# A nanobody against a Hymenobacter STAS/SEC14 protein

A methionine sits at the end of a helix in the STAS/SEC14 domain-containing protein from Hymenobacter, just ahead of a glycine-rich loop and a strand bearing arginines. This surface was the site for a nanobody, altered one swap at a time.

Target: MSPSTIYFQSAAGLVLEHTLDRYAELRYLPSKRQPGELATLLTQLGRLLLARGWHKFLSDNRQMTPYSADEKQWFTSQWLPGLVPRPNPLTGVVILPEQVVARLSFLEMSMKAGGGSLRYRTFHELDEALAYLVATE

Starting nanobody: EVQLVESGGGVVQPGGSLRLSCAASGFTISGYRLYWYRQAAGIERELIASIDDGGITDYVDSVKGRFTISRDNSENTMYLQMNSLRAEDTGLYYCAAELWDGGIQSVYWGQGTLVTVSS

The two are predicted to dock like this:
């Protein structure tokens, strides 16, 4: 994994900059998220990607706790359609949540992104996700 | 042309079993994640099970322990074994496949097979 610097940090997670390899990383922490924390993380990710002109990111969701109902609504109504500023096109390389409820919720929601500017590729293992991410332009 | 065709639905009593099949054509299922969804009347279609290329399975709590998703890459077919069926399992069952090539994601759906659980 390449060197990184912290772009944004909260109790919910980190947004990391991998300047040399030209990608952003979103890393979820195992804390229970308070209202708005998911939206803030993804908004900061979008800001970093736009500021750098990057079109790919790694999302480490392994420690992510289950989505709340409000989080699912926001994710599907605001993030997936591109109503939060971010590059177009954008590829998200995801290491799936270890918790089954979080994982199935993500998989269900990510299928709703189909054919749009945001494309998800999902993996169970870090090394597989990194190999795909490095190969992606 | 990519197609998914479900079969095996029918009428069964509570406590009974059914095995659903999802036959794929126009692509090889090897390498792709596959899903089962169900839709009860008046409710959004819900994901109930998934299986990845390596055979890792996931289930929602309401079916865990009763339903088993599996795949047979040589027959290009996915299955859902449904045991201990309940009235609330009644609905239209869809298979889905997530395909991607060159960073483009496409989702294909079957037309569904009806499962009715009634005494």
């Amino acid at each position: 994994m390449s060197p990184s610097t912290i772009y944004f940090q909260s109790a919910a997670g980190l947004v990391l900059e991998h300047t040399l390899d030209r990608y952003a990383e979103l890393r979820y922490l195992p804390s229970k998220r308070q209202p708005g924390e998911l939206a803030t993380l993804l908004t900061q990710l979008g800001r970093l990607l736009l500021a750098r002109g990057w079109h790919k990111f790694l999302s480490d969701n392994r420690q992510m706790t289950p989505y709340s109902a409000d989080e699912k609504q926001w994710f599907t109504s605001q993030w997936l359609p591109g109503l939060v500023p971010r590059p177009n096109p954008l590829t998200g390389v995801v290491i799936l949540p270890e918790q089954v409820v979080a994982r199935l919720s993500f998989l269900e929601m990510s299928m709703k992104a189909g054919g749009g500017s945001l494309r998800y590729r999902t993996f169970h293992e870090l090394d597989e996700a990194l190999a795909y991410l490095v190969a992606t332009e | 042309e990519v197609q998914l065709v479900e079969s095996g639905g029918g009428v069964v009593q509570p406590g009974g079993s059914l095995r659903l099949s999802c036959a794929a054509s126009g692509f090889t299922i090897s390498g792709y994640r596959l899903y089962w969804y169900r839709q009860a009347a008046g409710i959004e279609r819900e994901l109930i099970a998934s299986i990845d290329d390596g055979g890792i399975t996931d289930y929602v709590d309401s079916v865990k322990g009763r339903f088993t998703i599996s795949r047979d890459n040589s027959e290009n077919t996915m299955y859902l074994q449904m045991n201990s069926l309940r009235a609330e399992d009644t609905g239209l069952y869809y298979c889905a496949a997530e395909l991607w090539d060159g960073g483009i994601q496409s989702v294909y759906w079957g037309q569904g097979t009806l499962v009715t659980v009634s005494s």

All structures and binding outcomes here were computed, not measured. Swaps always refer to the nanobody, whose binding loops are CDR1 to CDR3. Numbering is sequential along each chain and follows no antibody scheme.

## CDR3 and CDR2 along the target helix

The first mutant carried Glu98Gln, at the base of CDR3. The starting nanobody could not be placed reliably, so Glu98 had no known partners. With this swap, predicted binding improved, and the mutant became the working design. Gln98 hydrogen-bonded to the backbone of target Ser110 and rested against target Met111. Removing a charge beside that greasy methionine probably helped.

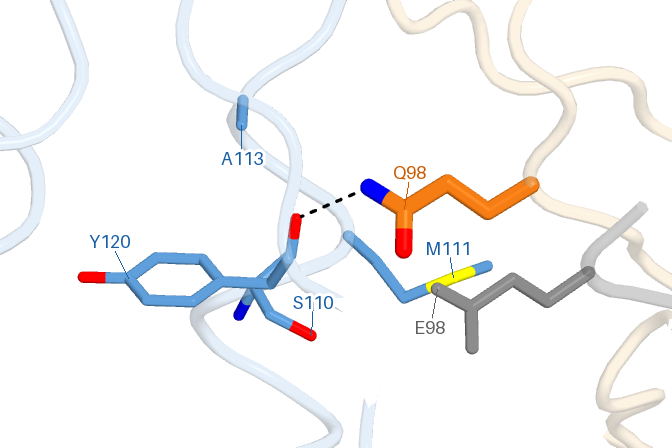
Glu98Gln with target Ser110, Met111, Ala113 and Tyr120, showing the old side chain in gray, the new in orange and target residues in blue. Here and below, any dashes link polar atoms that lie close in one sampled model; the text goes by what most predictions agree on, which may be fewer bonds.

Ile56Phe changed a CDR2 residue that lay against target His124. The change greatly increased predicted affinity and was kept. Phe56 touched both His124 and Arg103 of the target, suggesting that a broad aromatic ring covered this patch better than a branched chain.

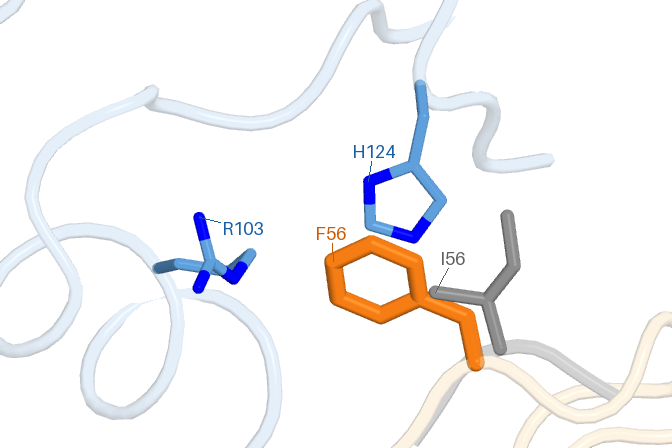
Ile56Phe with target Arg103 and His124.

## CDR3 between strand and helix

Trp100Lys replaced a CDR3 ring that leaned on target Arg119. Computed affinity declined from that of the working design, and Trp100 stayed. The lysine only grazed target Arg121. Binder Arg33 gained a hydrogen bond to target Thr122, but binder Gln105 lost its backbone bond to target Gly115. A positive side chain was probably a poor substitute for a flat ring among arginines.

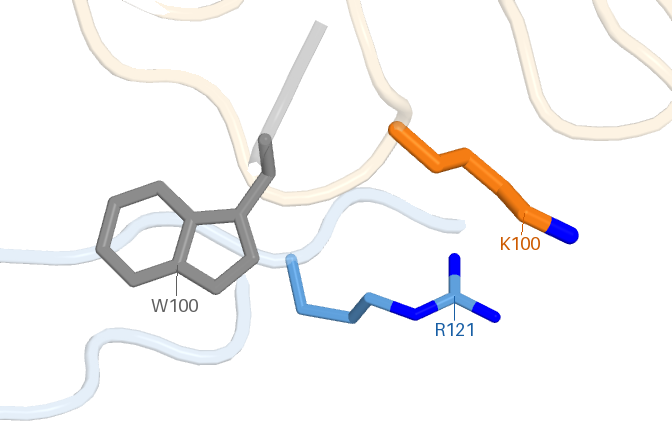
Trp100Lys with target Arg121, the old binder overlaid on the new pose.

Trp100Tyr put a smaller ring in place of the same partner of target Arg119. Modelled binding worsened, and the swap was dropped. Tyr100 contacted target Arg119, Tyr120 and Arg121 and hydrogen-bonded to the Tyr120 backbone. These added contacts did not explain the decline, though tryptophan's larger face may have mattered.

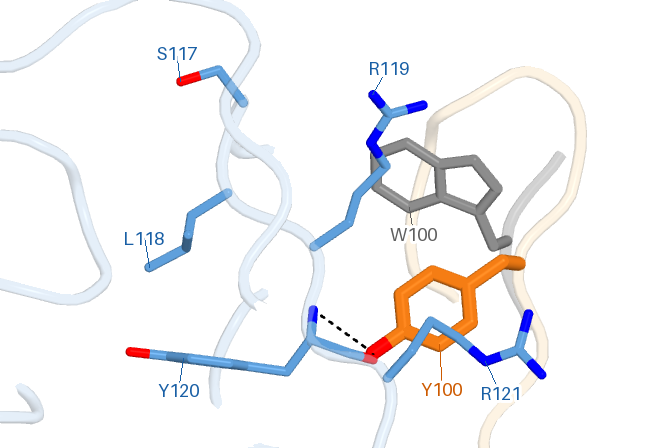
Trp100Tyr with target Ser117 through Arg121.

Gln98Leu removed the amide that bonded to target Ser110 beside Met111. The change left predicted affinity about the same, so Gln98 remained. Leucine kept the methionine contact without the hydrogen bond, while binder Gly31, Arg33 and Trp100 gained contacts elsewhere. The bond seemed dispensable when an uncharged side chain still met the methionine.

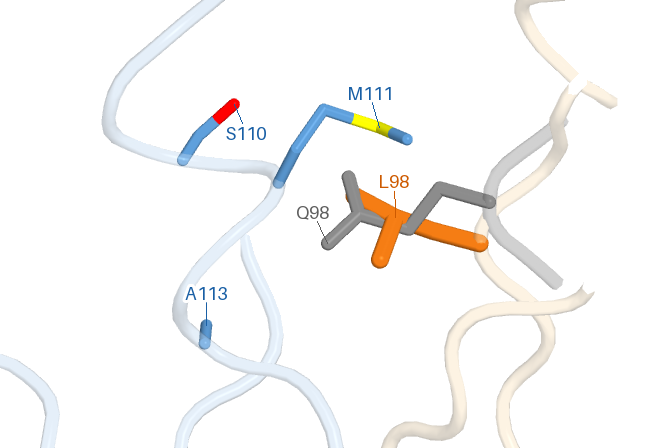
Gln98Leu with target Ser110, Met111 and Ala113.

## CDR2 at the start of the helix

Asp58Ile replaced a residue that lay against target Arg103 and Leu104 and formed a salt bridge with the arginine. Computed affinity fell far below that of the working design, and the mutant was discarded. Isoleucine touched both residues and target Leu107, but the salt bridge was gone, a likely cause of the fall. Binder Arg33 and Phe56 also lost packing contacts, and binder Asp52 came near the like charge of target Glu128.

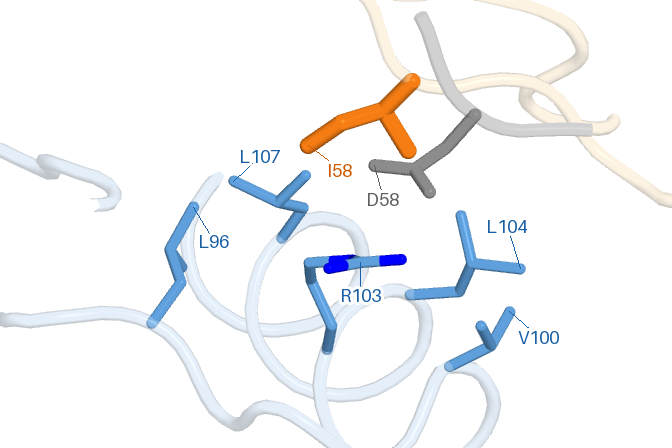
Asp58Ile with target Leu96, Val100, Arg103, Leu104 and Leu107.

Tyr59Phe took the hydroxyl from a residue that only brushed target Val100 and Leu104. Predicted binding held, and the swap was not adopted. Phe59 still skimmed Leu104, so the hydroxyl apparently contributed little at this margin of the interface.

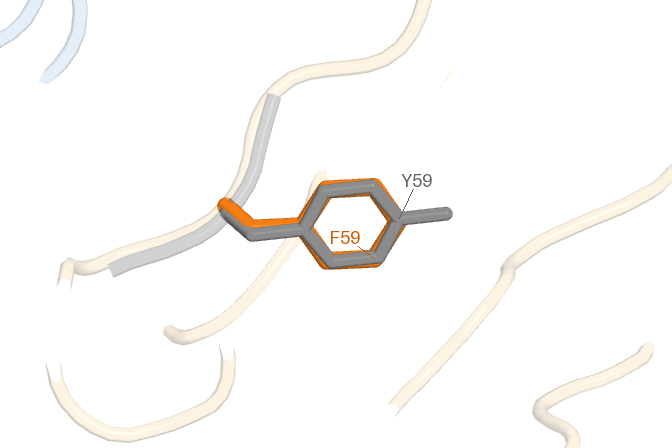
Tyr59Phe, with no target residue near enough to draw.

## CDR3 around the glycine-rich loop

Gly103Glu added a side chain where CDR3 made faint contact with target Gly116. The change increased predicted affinity and joined the working design. Glu103 merely grazed target Gly116 and Ser117, and binder Phe56 lost its contact with target Arg103. The contacts did not account for the gain, although replacing a flexible glycine may have steadied CDR3.

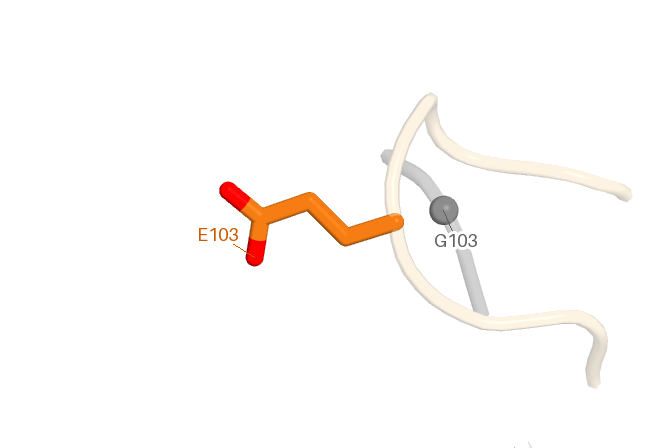
Gly103Glu, with no target residue within drawing range.

Gln98Glu restored the original acid where glutamine met the target's Ser110 backbone and Met111. Modelled affinity dropped steeply, and Gln98 was retained. Glutamate lost both contacts and scarcely reached target Tyr120, while binder Ile104 and Gln105 gave up contacts along the target's loop and strand. Since leucine had been tolerated, the cost of burying a charge was a likelier cause than the missing hydrogen bond.

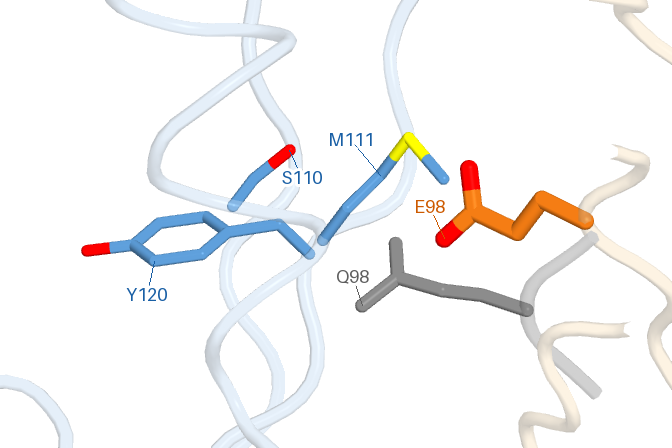
Gln98Glu with target Ser110, Met111 and Tyr120.

Glu103Leu placed a hydrophobic residue where the acid brushed target Gly116 and Ser117. Predicted binding was essentially unchanged, and Glu103 stayed. Leucine made only glancing contact with Ser117. The earlier gain here therefore probably owed more to losing glycine than to adding charge.

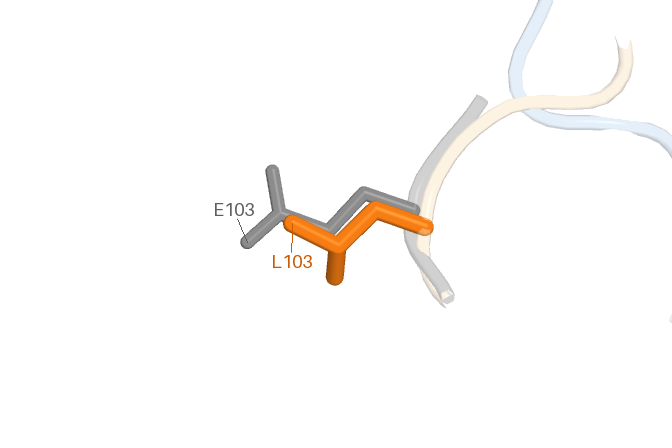
Glu103Leu, with no target residue close enough to show.

## CDR1 at the methionine

Tyr35Val shortened a CDR1 residue that pressed against target Met111. The change sharply decreased predicted affinity and was rejected. Valine hardly reached the methionine, and the nanobody shifted on the target. New contacts formed, but binder Gln98 lost its bond to target Ser110, and binder Ile104 and Gln105 let go of target Gly115. The large ring had probably helped seat the whole interface.

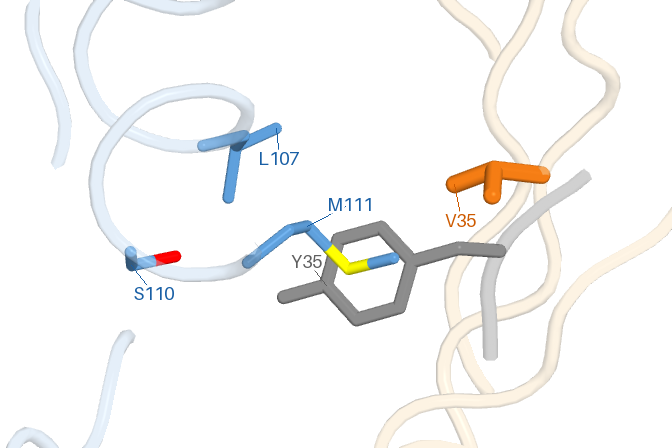
Tyr35Val with target Leu107, Ser110 and Met111.

## Along the CDR3 backbone

Gln105Ser altered a residue that lay against target Arg119 and made backbone-to-backbone hydrogen bonds with target Gly115 and Gly116. Modelled binding became much worse, so Gln105 remained. Serine only skimmed target Ala113 and Gly114, and binder Ile104 lost its contact with target Gly115. Serine has the same backbone atoms, so the longer glutamine side chain had presumably held them in position for pairing.

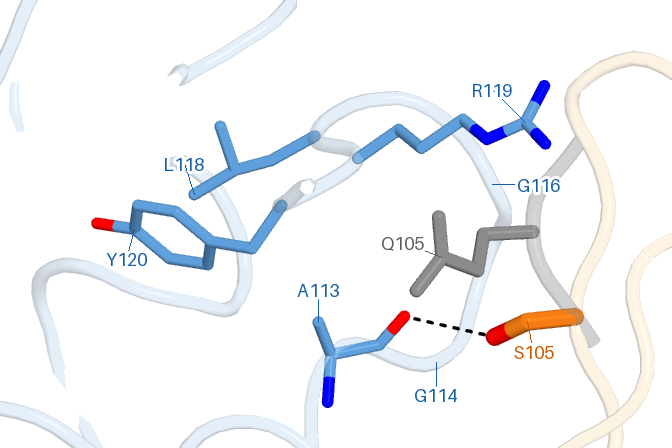
Gln105Ser with target Ala113, Gly114, Gly116, Leu118, Arg119 and Tyr120.

Leu99Asp changed a CDR3 residue with no lasting hold on the target. Computed affinity declined relative to the working design, which kept Leu99. Aspartate found no steady partner either, but binder Trp100 traded target Arg119 for Arg121, and binder Gln105 lost its bond to target Gly116. Leucine may have supported the loop shape that presented those residues.

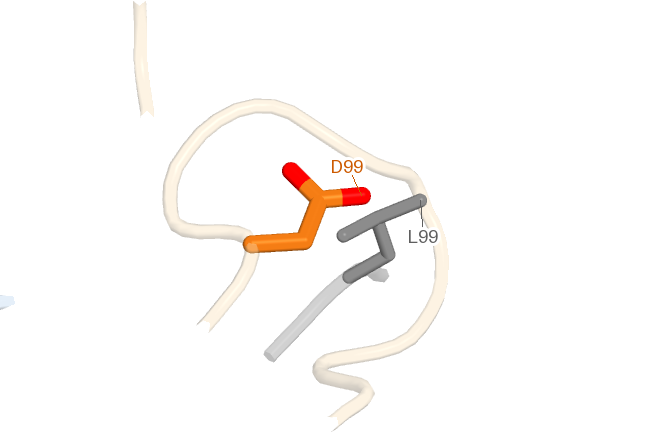
Leu99Asp, with no target residue near enough to appear.

## CDR2 beside the helix arginine

Asp58Asn put a neutral amide in place of the acid that paired with target Arg103 and touched Leu104. The change greatly decreased predicted affinity and was set aside. The mutant could not be positioned reliably, leaving no contacts to interpret. Because asparagine is so close to aspartate in size, the lost charge was the likely cause.

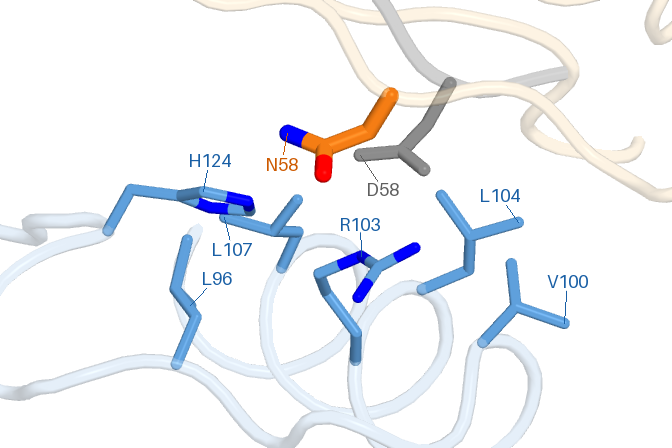
Asp58Asn with target Leu96, Val100, Arg103, Leu104, Leu107 and His124.

Asp58Glu lengthened the same acid beside target Arg103 and Leu104. Predicted binding held, and Asp58 stayed. Glutamate preserved the salt bridge while giving up the leucine contact, and binder Trp100 also reached target Pro89 and Ser117. Together, the swaps at this position suggested that negative charge mattered more than exact length.

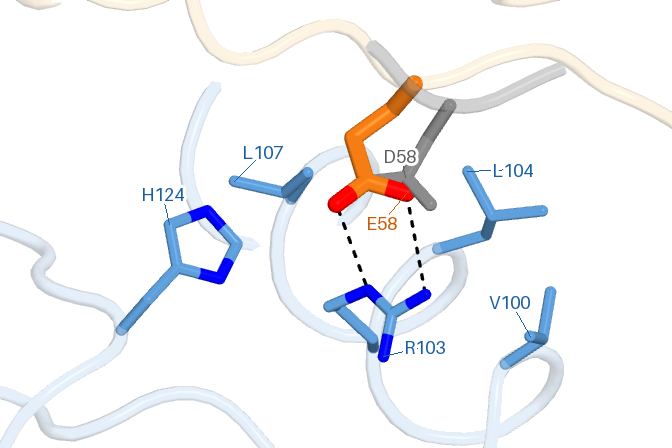
Asp58Glu with target Val100, Arg103, Leu104, Leu107 and His124.

## The whole interface

The best design carried Ile56Phe/Glu98Gln/Gly103Glu. It was predicted to bind far better than the starting nanobody, with a confidently modelled interface.

Final nanobody: EVQLVESGGGVVQPGGSLRLSCAASGFTISGYRLYWYRQAAGIERELIASIDDGGFTDYVDSVKGRFTISRDNSENTMYLQMNSLRAEDTGLYYCAAQLWDGEIQSVYWGQGTLVTVSS

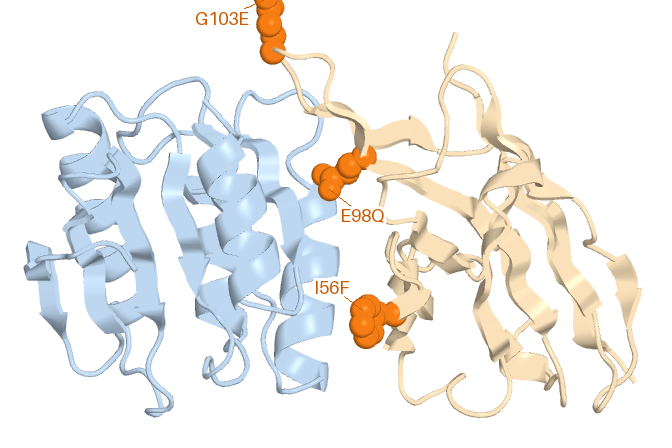
The final complex, with the target in pale blue, the binder in pale orange and side chains that differ from the start as orange spheres.

The predictions favored an acid at binder position 58 to pair with target Arg103, and phenylalanine over isoleucine at 56, beside target His124. Around target Met111 they favored the large ring of binder Tyr35 and an uncharged residue, glutamine or leucine, at 98. Binder Tyr37 and Val107 also touched the methionine but were never varied.

In CDR3, they favored Trp100 and Gln105 against target Arg119, with the Gln105 backbone paired to the target's glycine-rich loop. Leucine at binder position 99 and glutamate or leucine at 103 were preferred despite little direct contact, perhaps for loop shape. The predictions argued against neutralizing binder position 58, placing an acid at 98 or 99, or shrinking the side chains at 35, 100 and 105.